The binder covered a surface of a GyrI-like domain-containing protein from Paenibacillus, where a helix bearing both charged and nonpolar side chains lies beside a patch of aromatic rings. Every structure and binding effect described here was computed, and none was measured.

Target sequence: MMNITIVNDTREFQLYGVSMQAEGNASIPEAMKKLLDEVWREVRGKKLPHKGINHVLYDRDRILFAGVELHSTPDAGTVLARKDISFQHYAYWKHIGPYNQLGATHESMRQAIRASGRQHTYPYMEIYGHWDEDPYKLQTEILYPLQLVKPGEESAIAGARL

Starting minibinder, 82 residues: NELKKLVRKLREFARKGKYGEIESYLSKILDYSEKNFDDDDDFDDLFSQIFAFWMFFQPSSTPKEKEKLVKSIIKLAEEYLK

The two are predicted to dock like this:
């Protein structure tokens, strides 16, 4: 069983990005690529003062958001949407290793959350660290916001079995 | 097998610097592996750099960054195909 970390401290993000709703049978990697292409076209085209870290949010109804943090608010504006998000009570895991293991890591996190008598809510986040040629050095932070529920109680949002 | 055929094509286009074809075959490999993949360690490494291609091979990437990522893909494809 994954020994998940439960955090009761505020972590805030001010992201600039784009959203889409993934079609019911659309590939998540393809949907993510569309979002990242739009974000980086604007970031590089406007020379926005980005921090170089991709953040992805998974919301209800297959709604995705991809964005980056900026060092400062852009003076000239941008077509990217600003999204402020705050986590105060969440499950945390830093995956160090190959990206193809992330699916199993997410399932292990969800299982550990349920086993601890908790239920996650939305949106949950992935934070992709800097690229490395060694796949075993790749880092992905995963944050699942939590709500207080009785053990074994399933979320009213039936599609939340991510 | 079908996955190895796709990886041979990816390697071919990566060696030739044909970035549009690299992207096309990475997409096919991701779709195939999502539906048909049984894990092995060499493909896991290759998959991770394929997915990193989506993350960092943006239009705004420098030529040096693009070259380094493509070289990593070629190296791991060669290891997978042994």

The binder's third helix supplied most of the starting interface, with help from helices 2 and 4. Each design was built from, and compared with, the incumbent, meaning the best design so far.

Design 1, F51→L/M55→D, changed helix 3, where F51 lay against target P29, M32, Y99 and Y128, and M55 against target L36 and Y128. The predicted effect was negative. No reliable pose emerged, but shrinking a ring and putting a carboxylate on a largely nonpolar surface could both have hurt.

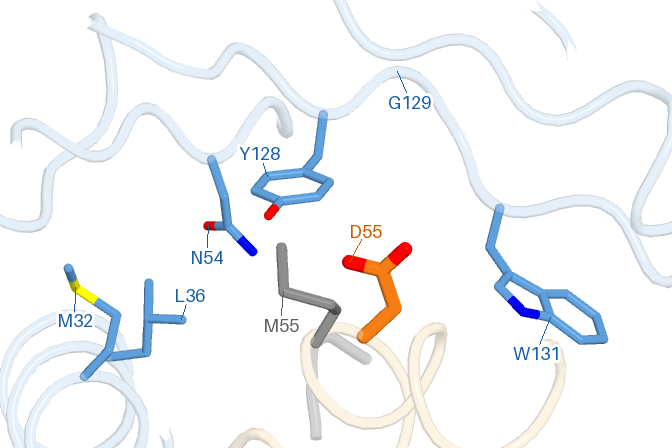
M55→D near target M32, L36, N54, Y128, G129 and W131, with the old side chain gray, the new one orange and target residues blue. Dashes in these pictures mark polar contacts in a single prediction; the text follows the consensus of the predictions, so the two can differ.

Design 2 was S48→A/F56→S. In helix 3, S48 had touched target P98 and hydrogen-bonded to the target Y99 backbone, while F56 met target H130 and W131. The pair was predicted to be deleterious. The binder's placement became uncertain, perhaps for want of the hydroxyl, the ring or both.

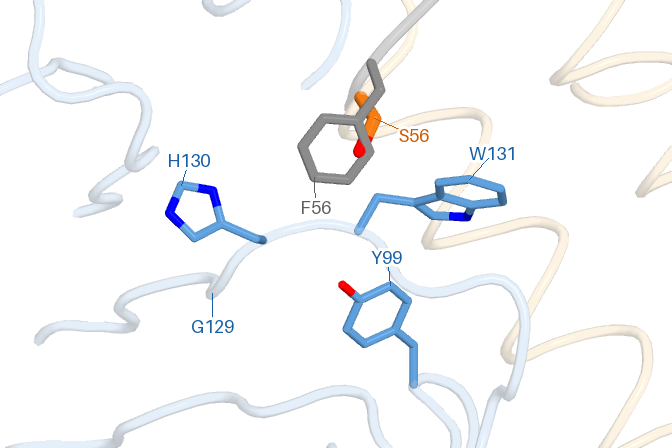
F56→S, laid onto the earlier pose, with target Y99, G129, H130 and W131.

Design 3, F56→M/L76→K, replaced the same ring and a helix 4 leucine that grazed target P135. Its predicted effect was negative, and no dependable pose was found. Flexible methionine may have been a poor substitute for a flat ring among the target's aromatics.

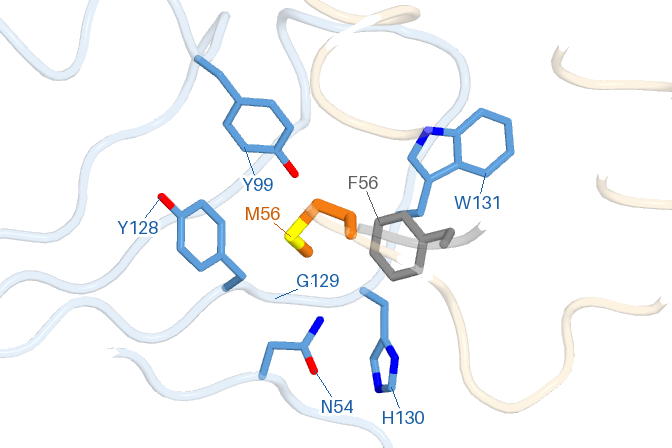
F56→M with target N54, Y99, Y128, G129, H130 and W131.

In design 4, E34→D/F37→Y altered a helix 2 glutamate that brushed target S27 and P29, and a loop residue without lasting target contact. The changes were predicted to be deleterious. The pose was unresolved, and the sparse original contacts offered no explanation.

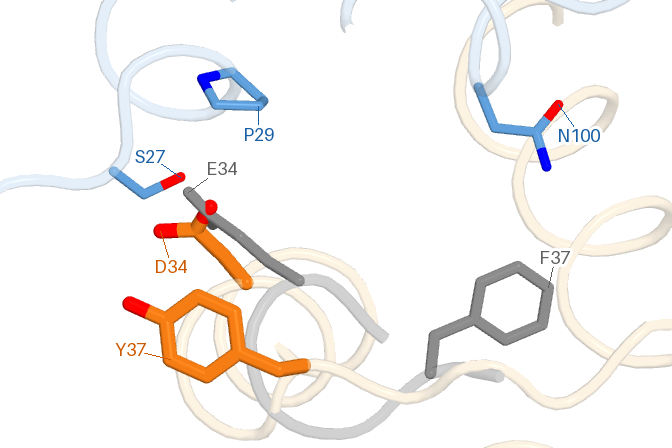
E34→D/F37→Y with target S27, P29 and N100.

Design 5, K68→L/L69→Y, changed two helix 4 residues resting on target W131. The predicted effect was negative. Tyrosine may have crowded the tryptophan, though there was no trustworthy pose to check this against.

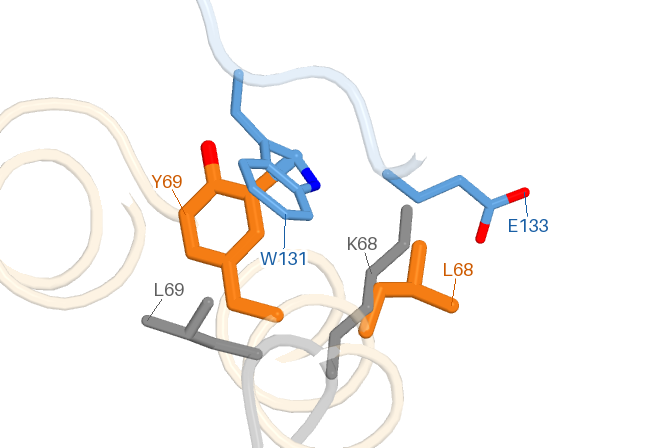
K68→L/L69→Y with target W131 and E133.

Design 6 was P59→A/L69→M. P59, late in helix 3, had no stable partner, and L69 lay on target W131. This was predicted to be strongly beneficial and became the incumbent. In a shifted pose, A59 met target W40 and M69 stayed on target W131. Binder E23 moved its salt bridge from target K33 to R44, binder S27 and L30 engaged that lysine, and binder F51 left target Y99. Replacing proline restores a backbone NH and may have regularized the helix end, while methionine may have adapted better to the tryptophan.

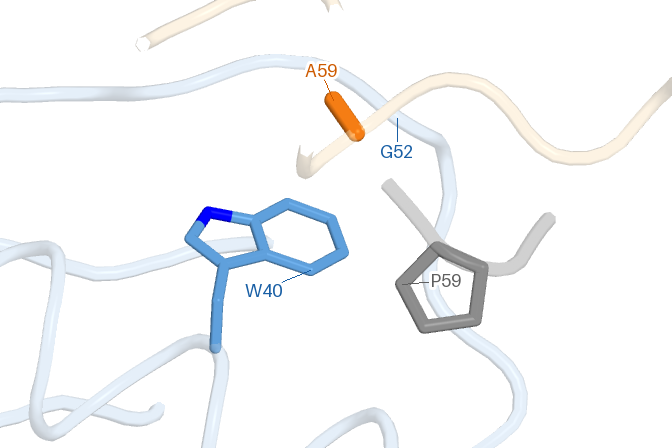
P59→A with target W40 and G52, the earlier binder laid onto this variant's pose.

Design 7 introduced W54→F/M55→I in helix 3. W54 had covered target K33, L36 and D37, and M55 target L36, N54, Y99 and Y128. A large negative effect was predicted. F54 kept only the lysine. I55 held both tyrosines and formed a backbone hydrogen bond to target N54, but neither new residue reached target L36. Binder E23 and D31 also lost salt bridges. The shorter side chains probably left the target helix poorly covered.

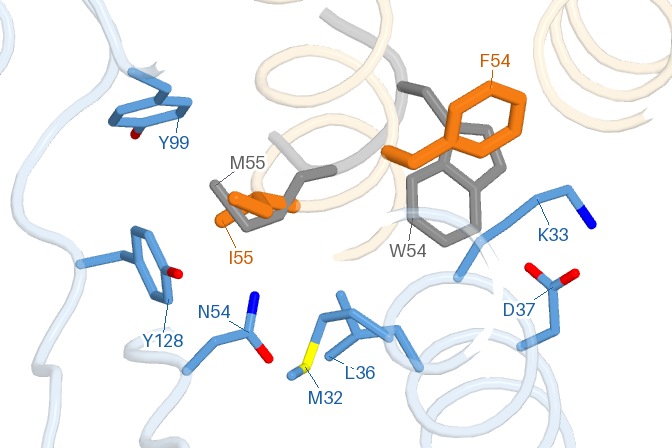
W54→F/M55→I with target M32, K33, L36, D37, N54, Y99 and Y128.

Design 8, D31→L/Q58→L, replaced a helix 2 aspartate paired with target K33 and a helix 3 glutamine lying on target W40. It was predicted to be deleterious. The binder shifted, and the leucines only skimmed target E30 and K33, respectively. Gains at target W131 and Y136 apparently did not offset helix 2's lost hold on the lysine.

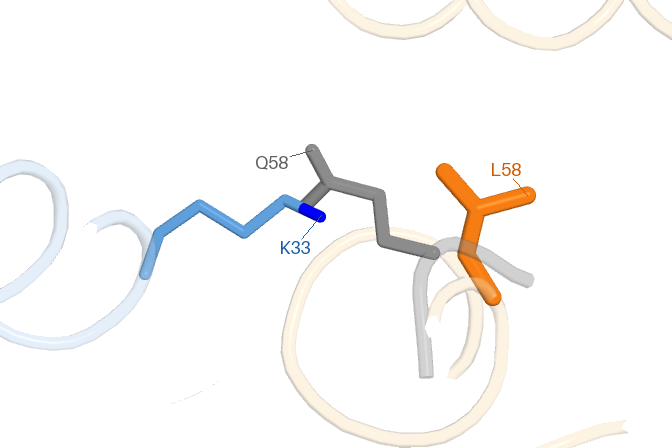
Q58→L with target K33, the earlier binder laid onto this variant's pose.

Design 9 was D44→Q/S72→A. D44 in helix 3 had hydrogen-bonded to target N100, and S72 in helix 4 touched target W131. The pair was predicted to be neutral and was not carried forward. Q44 scarcely reached the asparagine, while A72 still met the tryptophan, suggesting that neither the hydrogen bond nor the serine hydroxyl was essential.

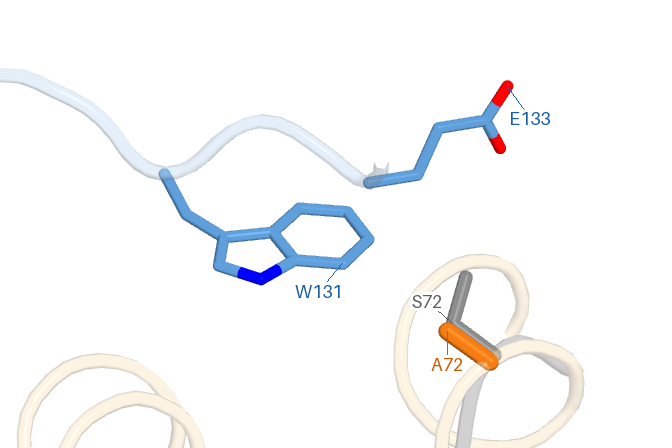
S72→A with target W131 and E133.

Design 10, S27→K/F51→V, changed a helix 2 serine hydrogen-bonded to target K33 and the ring now seated on target P29, M32 and K33. The predicted effect was strongly negative. Binder K27 formed a salt bridge with target E30, but V51 merely grazed target Y99, and binder F47 came off target P29. The lost packing likely outweighed the new charge pair.

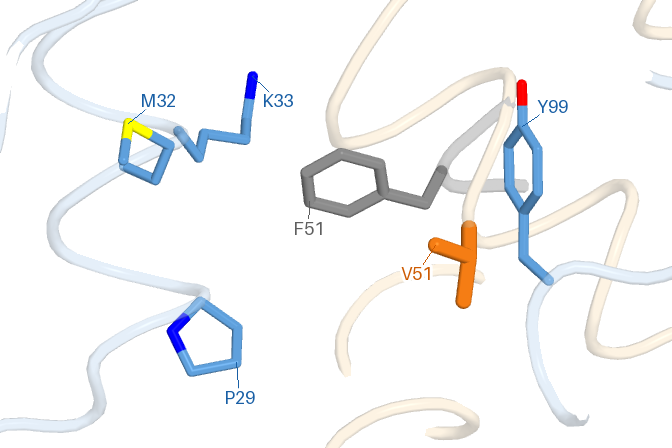
F51→V with target P29, M32, K33 and Y99.

In design 11, F51→L/S72→L replaced that same ring and the serine beside target W131. It was predicted to be highly deleterious. The pose moved, taking L51 to target Y99 and N100 and L72 to target E133, while binder S27 and L30 left target K33. Leucine may have failed to anchor position 51 on the target helix, or added bulk at 72 may have displaced the binder.

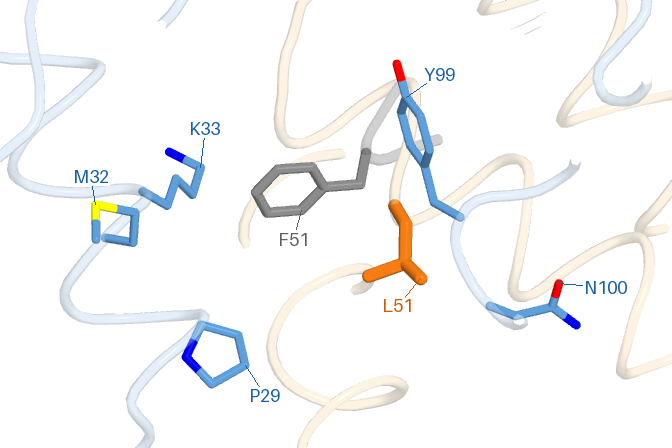
F51→L with target P29, M32, K33, Y99 and N100.

Design 12 made the changes E23→A/L30→I in helix 2, where E23 paired with target R44 and L30 leaned on target K33. The predicted effect was negative. I30 kept its contact and A23 had no lasting one, pointing tentatively to the missing charge partner for the arginine.

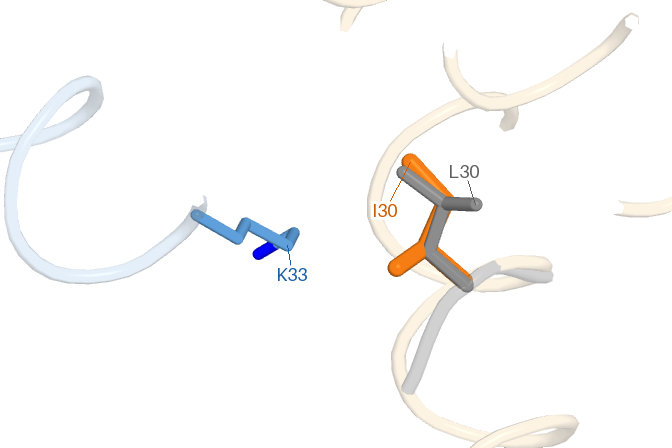
L30→I with target K33.

Design 13, F51→L/M55→L, revisited the ring on the target helix and the methionine spanning target L36, N54, Y99 and Y128. The combination was predicted to be deleterious. L51 touched only target Y99, L55 missed target L36, and binder F47 lost target P29. Hydrophobicity alone seemed insufficient without suitable shape and reach.

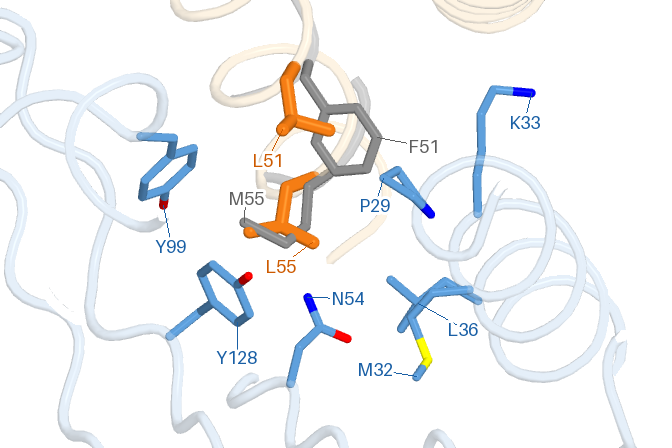
F51→L/M55→L with target P29, M32, K33, L36, N54, Y99 and Y128.

Design 14 was E34→N/S61→D. E34 had hydrogen-bonded to target S27 but sat near the like charge of target E30, and loop residue S61 had no steady partner. With a positive predicted effect, this became the incumbent. N34 rested on target E30, and D61 gained a salt bridge to target R44 and a hydrogen bond to target H50. The arginine lost binder E23 but gained backbone hydrogen bonds with binder Q58 and S60, and binder F56 reached target L138. Relieved repulsion and a newly anchored loop could each have contributed.

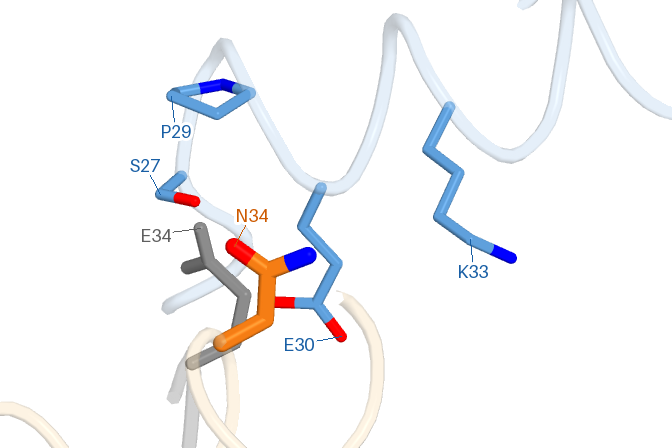
E34→N with target S27, P29, E30 and K33.

Design 15, D31→N/Q49→E, altered the aspartate paired with target K33 and a helix 3 glutamine just reaching target P135. It was predicted to be strongly deleterious. N31 offered the lysine a hydrogen bond in place of the salt bridge, and E49 remained marginal. Losing the charge pair was the likelier cause, although the new acid may also have mattered.

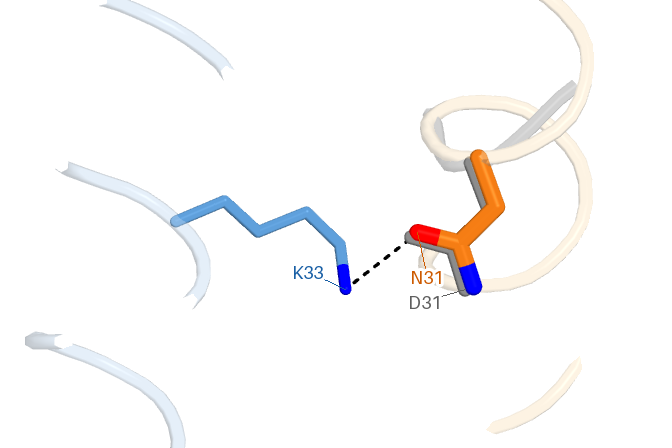
D31→N with target K33.

Design 16 was M55→I/I73→A. M55 had contacted target L36, Y99 and Y128, whereas I73 in helix 4 had no persistent target contact. The predicted effect was large and negative. I55 made a backbone hydrogen bond to target N54 but packed only against target Y128, and binder F56 lost target Y99 and L138. Branched isoleucine probably lacked reach, and alanine may have loosened the binder's own fold.

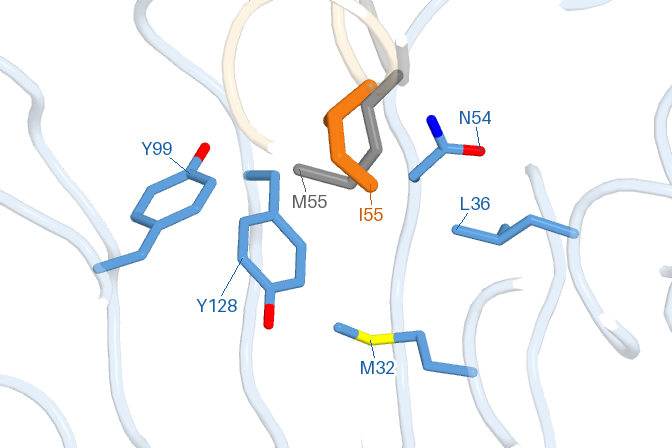
M55→I with target M32, L36, N54, Y99 and Y128.

Design 17, M55→F/Q58→N, changed that methionine and the glutamine touching target W40 and R44. The pair was predicted to be highly deleterious. N58 retained both contacts, while F55 met target L36, N54 and Y128 but not Y99. Binder F51 lost target K33, and binder E65 lost target W131. A rigid ring may have unsettled its neighbours, though these modest differences did not fully explain the size of the effect.

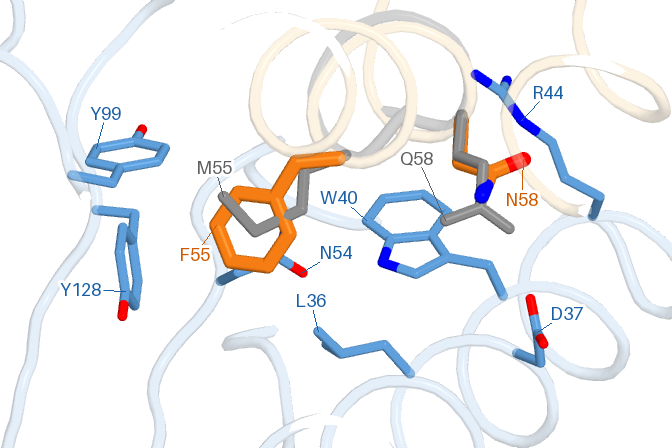
M55→F/Q58→N with target L36, D37, W40, R44, N54, Y99 and Y128.

In design 18, D31→Y/F51→W replaced the salt-bridge partner of target K33 and the ring on target P29, M32 and K33. A strongly negative effect was predicted. Y31 only brushed target E30, and W51 traded target M32 for Y99. Binder F47, F53 and W54 also lost contacts. An oversized ring and the missing charge were both plausible causes.

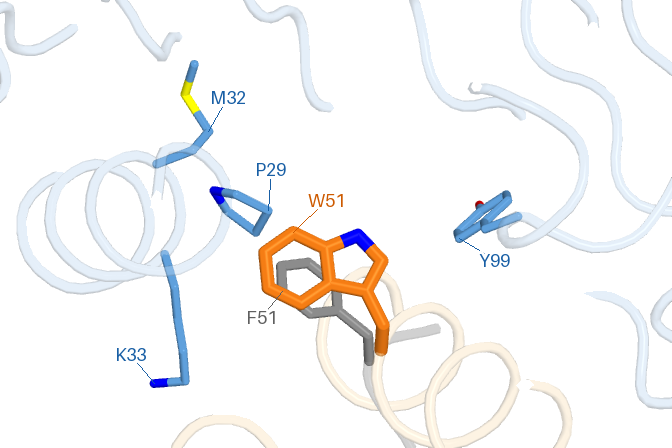
F51→W with target P29, M32, K33 and Y99.

The best overall was design 14, which carried E34→N/P59→A/S61→D/L69→M. Its interface was modelled with confidence, and its predicted gain over the start was large.

Final sequence: NELKKLVRKLREFARKGKYGEIESYLSKILDYSNKNFDDDDDFDDLFSQIFAFWMFFQASDTPKEKEKMVKSIIKLAEEYLK

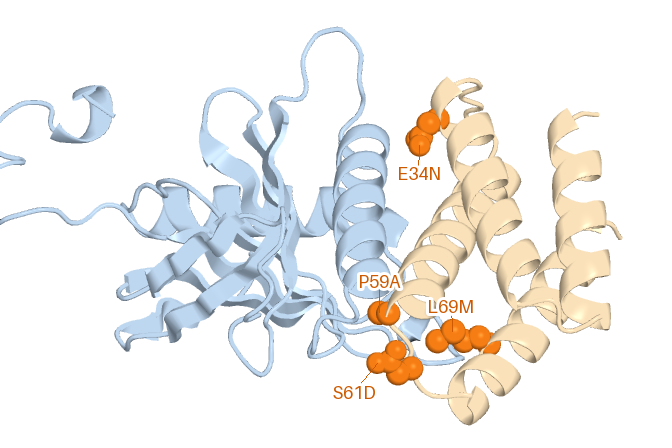
The whole final complex, with the target pale blue, the binder pale orange and side chains that differ from the start as orange spheres.

The predictions favored a closely fitted nonpolar face on binder helix 3: F51 on target P29, M32 and K33, W54 across target K33, L36 and D37, flexible M55 between target L36, Y99 and Y128, and F56 beside target H130 and W131. Small A59 against target W40 and M69 against target W131 extended this surface. Around it, they favored acids at binder 31 and 61, facing target K33 and R44, and a neutral residue at binder 34 beside target E30. They disfavored designs that made binder 51 smaller or larger, put a branched, aromatic or charged residue at 55, shrank 54, removed the ring at 56 or dropped the charge at 31. Because changes always came in pairs, each single-position preference remained an inference.